The starting design was a 112-residue nanobody (VHH), modelled against ribosomal protein L7Ae/L30e/S12e/Gadd45 from the Terrabacteria group. Nothing was measured: all structures and outcomes here are computed predictions.

Target sequence: MLKPLGIANSARKLVSGTDFVVDAIRSNKAKLVFLANDASDNTKKKVRDKASFYGVEIIEDFDTNSLSKEIGKKNIKAIAIIDQGFANMFKK

Starting design: EVQLVESGGGLVQAGGSLRLSCVASGIITDGTINAWYRQPPGNERDWVATIYKGYIFYADSVKGRFTVSRDNAKNTLYLQMNSLEPEDTATYYCWDNDNKIWGQGTLVTVSS

Modelled complex:
Amino acid sequence: MLKPLGIANSARKLVSGTDFVVDAIRSNKAKLVFLANDASDNTKKKVRDKASFYGVEIIEDFDTNSLSKEIGKKNIKAIAIIDQGFANMFKK
Amino acid sequence: EVQLVESGGGLVQAGGSLRLSCVASGIITDGTINAWYRQPPGNERDWVATIYKGYIFYADSVKGRFTVSRDNAKNTLYLQMNSLEPEDTATYYCWDNDNKIWGQGTLVTVSS
């Protein structure tokens, strides 16, 4: 499920970090959002509210460690895919 | 352990074409995520193209000039490079995202 995330990171087609993800949602750059299921309630509310307002899909199936490891970082609570083609790799 | 071996690199004049091959020692299927990257001299490795199931993506700098494909029966990934420019000069690497394996690279030099 997370396999394409590493390629999207290397291709510079994602942003990571809660504030960067919120900015990408507000600017209509975010095509799909990953939100860590173990993120704080405040973090979840912040990301969920913006995604809902701008009509951006959220995937919450993965924890902080899984998301962070896949892109070679630590403590990443949110990731936004900013390319529609890469985002489509994750849809069911 | 799976290994990837690239071939087909060389010296080519601007405007020319090359076809790179990447042979995997393991099995490649439609569900395998494969990619090409390149590392220009003195620079970091940059993404070029990805193939996964029916999805094919290209970096903007190569779109329309490069074509990625694969032959699952031969466990081989291809990169057809047309209309080559000096800026395409780089060591080209294939990548198996499933196994997290890089090939050893093949050098492409495009002269003006």

Numbering runs sequentially along each chain and follows no antibody scheme. Near the target's N-terminus, binder Ile33 (CDR1) lay against Lys3, Pro4 and Ile7. In CDR3, Asn97 hydrogen-bonded to the backbone of target Lys3, and Asp98 paired with its charge. The CDR2 aromatics Tyr52, Tyr55 and Phe57 covered a helical target patch made of Gly85, Phe86, Asn88 and Met89. Framework Trp47 spanned both regions, touching target Ala11 and Phe86.

## Candidate 1: Y52Q+D98Y

The predicted verdict on Y52Q+D98Y was reduced binding relative to the start. The mutations removed an aromatic ring from beside target Met89 and an acid from beside target Lys3. The candidate could not be placed reliably, and either loss may have been responsible.

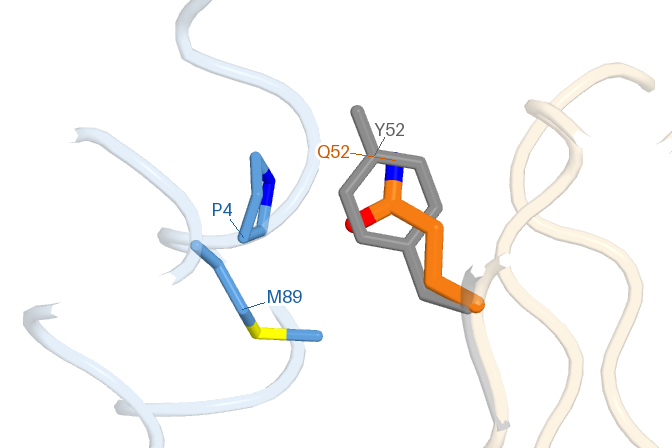
Y52Q laid onto the earlier pose near target Pro4 and Met89, with the old side chain gray, the new one orange and target residues blue. Each close-up shows one of several predicted models, with close polar atoms joined by dashes; the text follows the consensus of the predictions, so the two can differ.

## Candidate 2: I33F

Once I33F was introduced, the nanobody became a weaker predicted binder. Isoleucine had rested against target Lys3, Pro4 and Ile7. A rigid phenyl ring may have been too bulky there, although its position was too uncertain to confirm this.

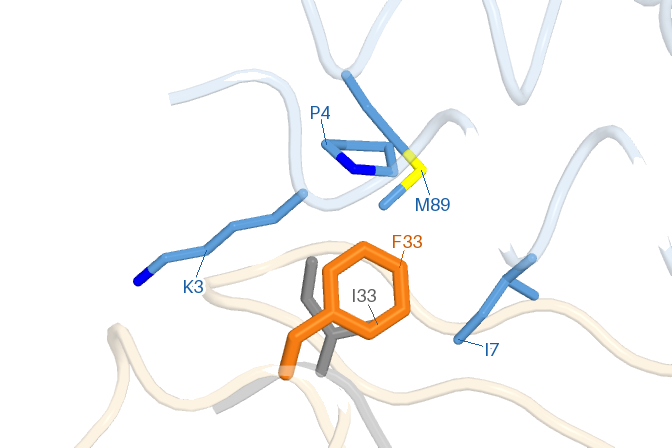
I33F beside target Lys3, Pro4, Ile7 and Met89.

## Candidate 3: Y52K

The Y52K candidate was expected to bind more weakly than the best design so far, still the start. Aromatic rings pair well with methionine, and a flexible, charged lysine was probably a poorer partner for target Met89. No dependable binding geometry emerged.

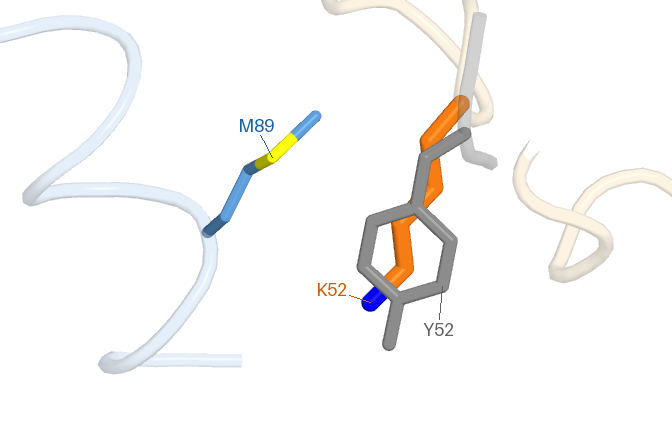
Y52K beside target Met89.

## Candidate 4: T50I+N97S

For T50I+N97S, the computed verdict was reduced binding. Thr50 in CDR2 and Asn97 in CDR3 had both touched target Ile7. Isoleucine may have crowded the site, or serine may have been too short to reach the backbone of target Lys3, but the uncertain model could not separate these explanations.

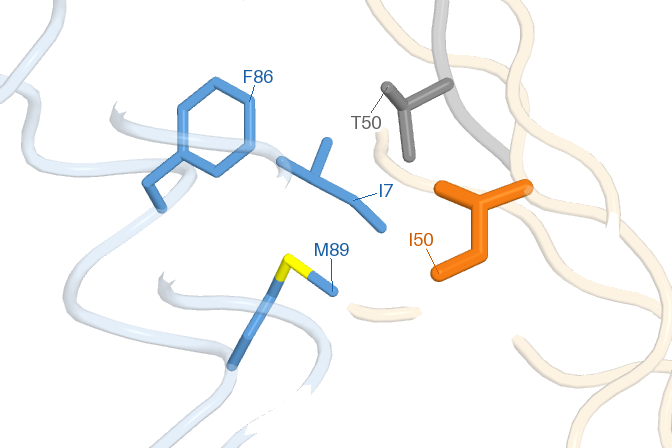
T50I among target Ile7, Phe86 and Met89.

## Candidate 5: F57Y+D98W

With F57Y+D98W in place, predicted binding weakened. One mutation added a hydroxyl to the ring lying on target Gly85, Phe86 and Met89, and the other removed the charge partner of target Lys3. The new contacts were unresolved, and neither mutation was tested alone.

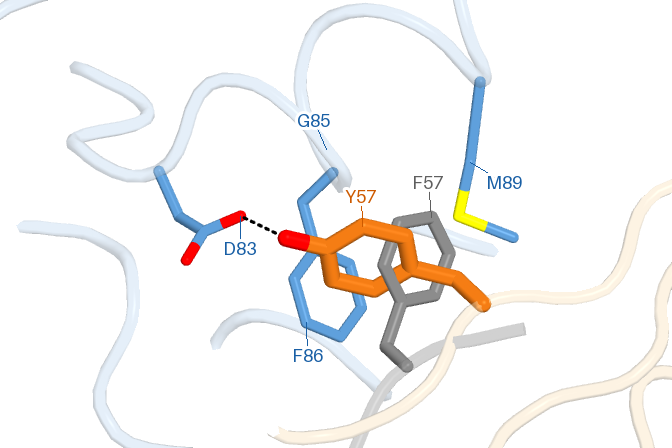
F57Y near target Asp83, Gly85, Phe86 and Met89.

## Candidate 6: Y52D

Y52D was expected to hold the target more weakly than the start did. The complex was poorly defined, but both an acid and a base had now fared worse than tyrosine. That suggested target Met89 preferred the ring's broad surface to a charge of either sign.

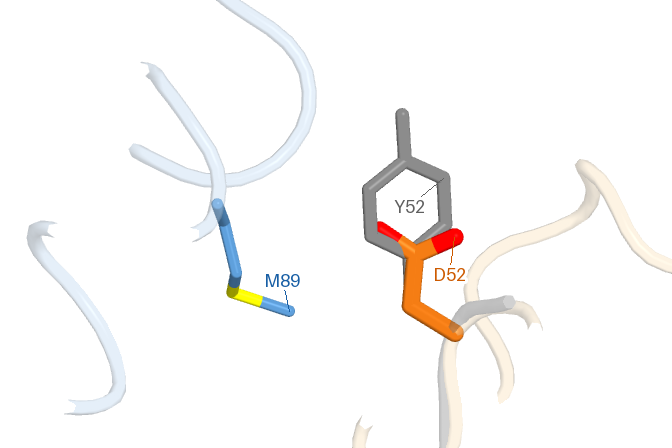
Y52D overlaid on the earlier pose beside target Met89.

## Candidate 7: D98R

The verdict on D98R was a drop in predicted binding. Arginine put a positive charge where aspartate had formed a salt bridge with target Lys3. Repulsion was a plausible cause, though there was no trustworthy arrangement to inspect.

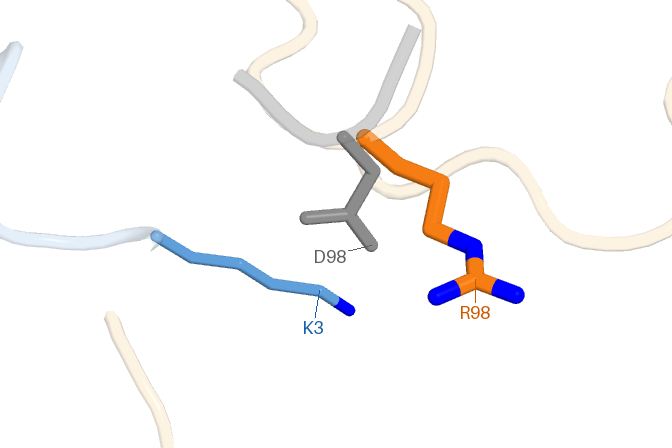
D98R overlaid on the earlier pose beside target Lys3.

## Candidate 8: N97M

Once N97M was made, modelled binding became weaker. Methionine could in principle touch target Ile7, but it lacks the amide that had bonded to the backbone of target Lys3. Losing that bond may explain the result, although the nanobody's placement was in doubt.

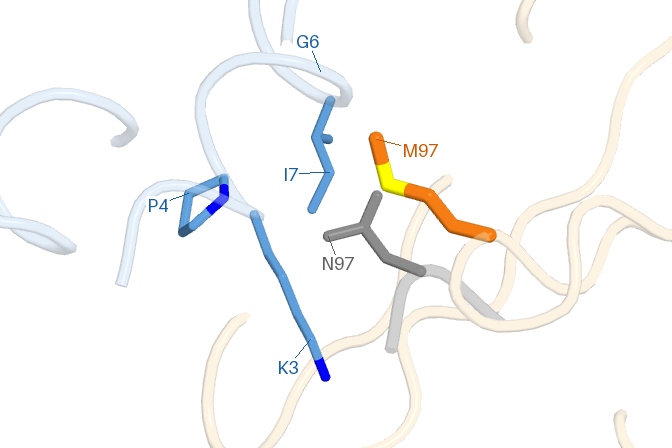
N97M near target Lys3, Pro4, Gly6 and Ile7.

## Candidate 9: D98H

The D98H candidate was expected to bind less tightly than the start. Its contacts could not be assigned, but histidine is mostly neutral and would replace an acid poorly next to target Lys3. Every candidate lacking binder Asp98 had fared worse, consistent with a useful salt bridge.

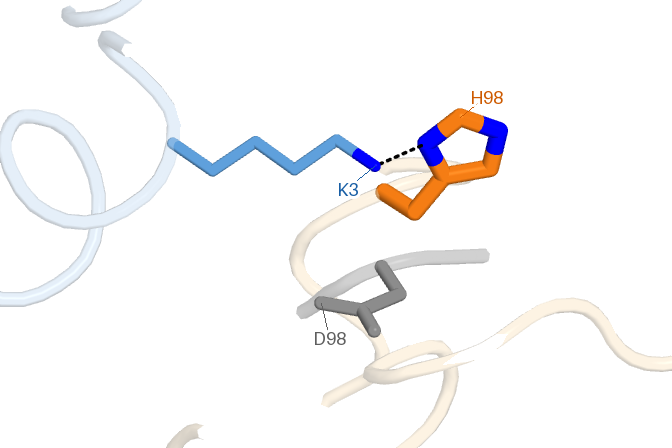
D98H beside target Lys3.

## Candidate 10: I33D

The computed verdict on I33D was reduced binding. Aspartate might have attracted target Lys3, but it gave up the nonpolar surface that had met target Pro4 and Ile7. Although no clear binding mode emerged, this result and I33F together suggested a preference for an aliphatic side chain.

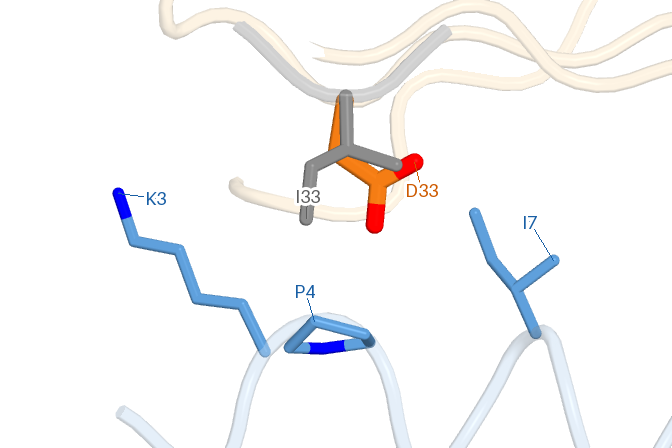
I33D overlaid on the earlier pose near target Lys3, Pro4 and Ile7.

## Candidate 11: A35V

With A35V in CDR1, the nanobody became a weaker predicted binder. Alanine had only grazed target Ile7, and the valine candidate could not be positioned with certainty. The contacts did not explain the loss.

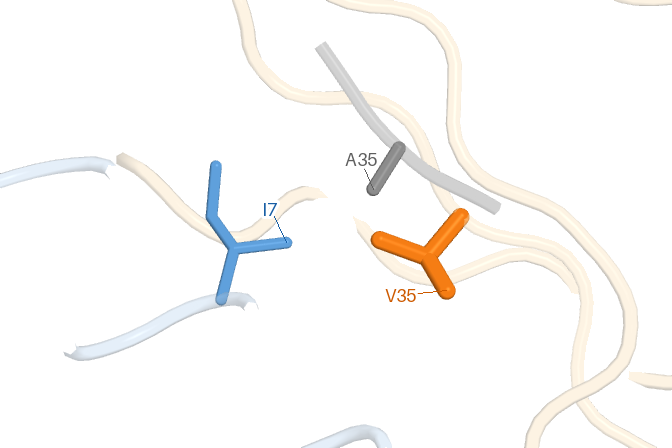
A35V beside target Ile7.

## Candidate 12: F57A

F57A was expected to bind far more tightly than the start. Alanine kept contact with target Gly85 and Phe86 but no longer reached Met89. Binder Thr50 now met target Phe86 and Met89, and binder Trp47 reached target Lys13. Meanwhile, binder Ile33 and Tyr37 lost their packing against target Ile7 and Ser10, respectively.

The phenyl ring had probably held CDR2 off the helix, whereas a methyl group let its neighbours settle in. F57A was carried forward.

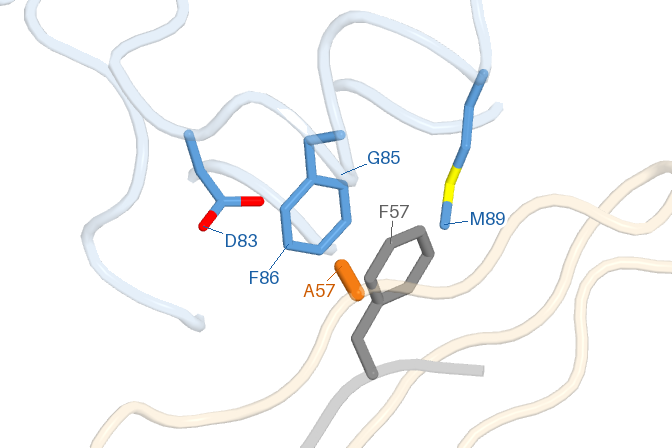
F57A near target Asp83, Gly85, Phe86 and Met89.

## Candidate 13: I33V+I56V

The verdict on I33V+I56V, added to F57A, was improved predicted binding. Binder Val33 still lay against target Lys3 and Pro4, and Val56 in CDR2 still only brushed target Gly85 and Met89. Binder Trp47 gained contact with target Ile7 as binder Thr50 lost it. Binder Asp98 added packing against target Lys3, and a hydrogen bond from binder Tyr37 to target Ser10 disappeared.

The smaller side chains may have let the interface shift, but neither could be credited alone. Both were kept.

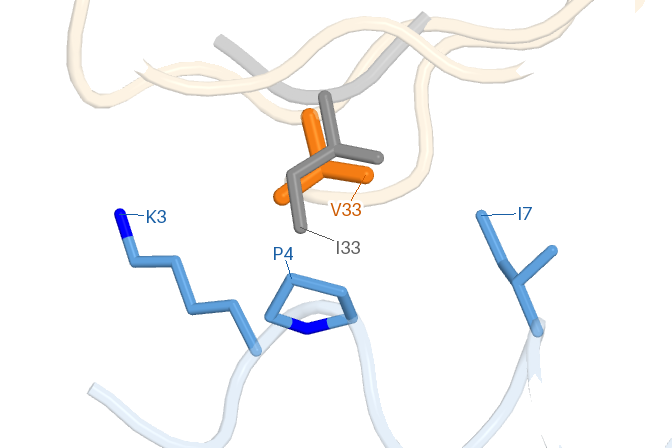
I33V beside target Lys3, Pro4 and Ile7.

## Candidate 14: Y55N

Once Y55N was introduced, the nanobody became a tighter predicted binder. Asparagine touched target Asn88 and Met89 just as tyrosine had, so the contacts offered no clear reason. A compact polar side chain may simply have sat more easily beside target Asn88. Y55N joined the best design so far.

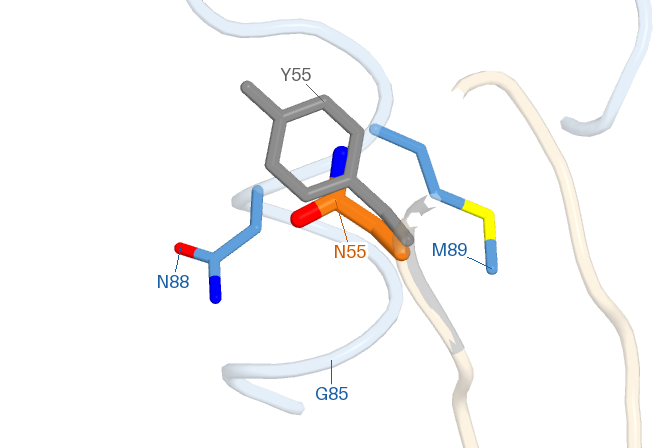
Y55N near target Gly85, Asn88 and Met89.

## Candidate 15: N55Y+A57L

N55Y+A57L was expected to bind far more weakly than the best design so far. The restored tyrosine kept the same partners, while leucine reached target Met89 as phenylalanine once had. Binder Thr50 lost target Phe86, binder Val33 lost target Pro4, and framework Asp60 lost a salt bridge to target Lys13.

New contacts from binder Tyr37 to target Ser10 and binder Trp95 to target Ile7 did not compensate. Bulk at position 57 may have displaced the binder, though undoing Y55N probably contributed too.

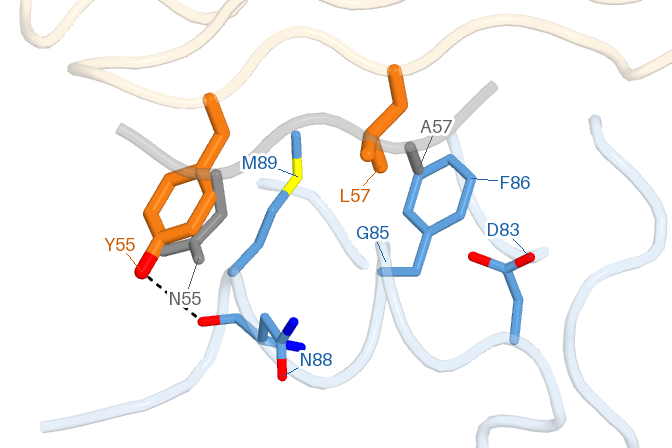
N55Y+A57L near target Asp83, Gly85, Phe86, Asn88 and Met89.

## Candidate 16: A57L+Y58D

For A57L+Y58D, the computed verdict was greatly reduced binding. Tyr58 in CDR2 had skimmed target Lys13 and Asp83, whereas aspartate found no lasting partner. Leucine again reached target Met89, with the same gains at binder Tyr37 and Trp95 and the same losses at Val33 and Thr50. Binder Asn55 also left target Asn88. The repeated pattern implicated A57L, although it was never tested alone.

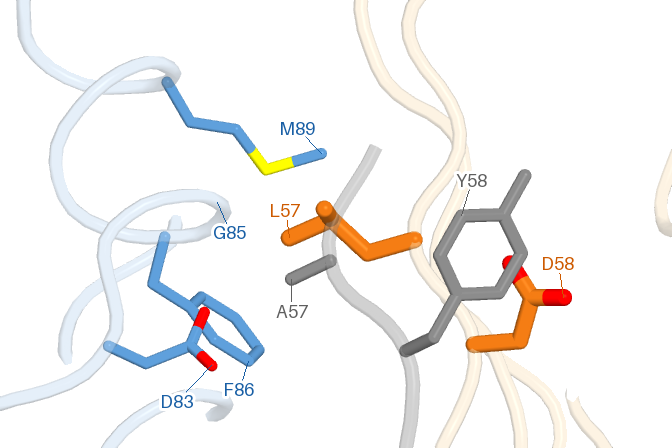
A57L+Y58D near target Asp83, Gly85, Phe86 and Met89.

## Candidate 17: V56L

With V56L in place, predicted binding weakened. Like valine, leucine made only glancing contact with target Gly85 and Met89, leaving the cause unclear. The hydrogen bond from binder Tyr37 to target Ser10 returned, as in the previous two candidates, so it may have marked a less favorable seating.

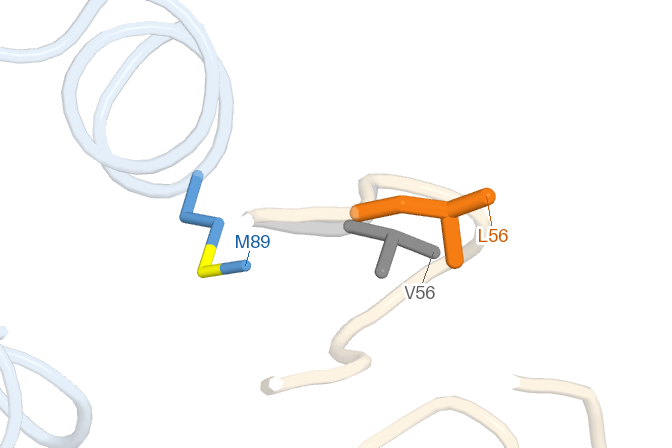
V56L beside target Met89.

## Candidate 18: N55D

N55D was expected to bind about as tightly as the best design so far. The similarly sized aspartate kept the contacts with target Asn88 and Met89, suggesting that size mattered more here than a negative charge. Binder Asn55 was retained.

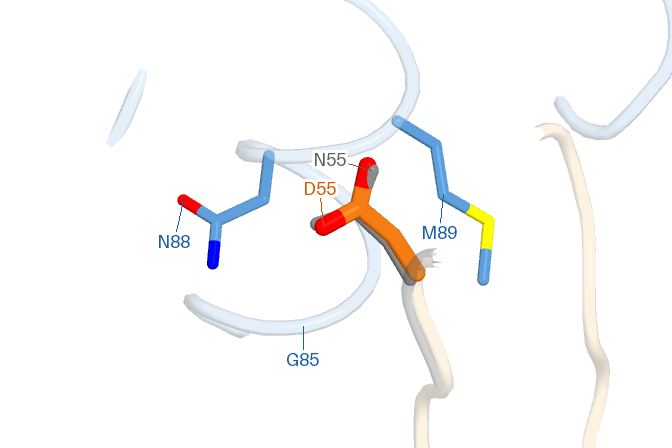
N55D near target Gly85, Asn88 and Met89.

## The final design

The overall best was candidate 14, which carried I33V+Y55N+I56V+F57A. It had a confidently modelled interface and was predicted to bind far better than the start.

Final sequence: EVQLVESGGGLVQAGGSLRLSCVASGIITDGTVNAWYRQPPGNERDWVATIYKGNVAYADSVKGRFTVSRDNAKNTLYLQMNSLEPEDTATYYCWDNDNKIWGQGTLVTVSS

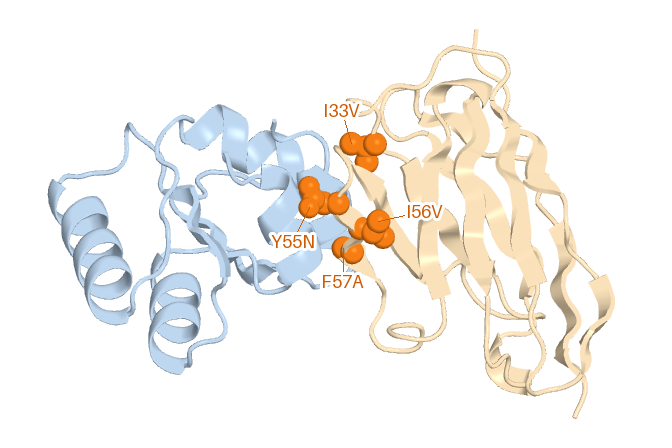
The whole final complex, with the target pale blue, the binder pale orange and the side chains that differ from the start as orange spheres.

## What the target wants

At the target's N-terminal patch, the predictions favored a modest aliphatic residue at binder position 33, against target Lys3 and Pro4. They also favored keeping binder Asn97 and Asp98, which engaged the backbone and charge of target Lys3. Binder Gly31 added a backbone hydrogen bond to the same lysine.

Along the target helix from Gly85 to Met89, the clearest preference was for a very small side chain at binder position 57. With alanine there, binder Thr50 reached target Phe86 and Met89. The predictions also favored tyrosine at binder position 52, against target Pro4 and Met89, a compact polar residue at 55, and valine over leucine at 56.

The framework contributed as well, though these positions were never varied. Trp47 lay across target Ile7, Ala11, Lys13 and Phe86, while binder Asp60 and Lys63 formed salt bridges with target Lys13 and Asp83, respectively.

On the binder, the predictions argued against bulk at 57, a charge at 52, an aromatic or acidic residue at 33, valine at 35, and losing the amide at 97 or the acid at 98. Overall, they favored trimming selected side chains while keeping the polar contacts to target Lys3.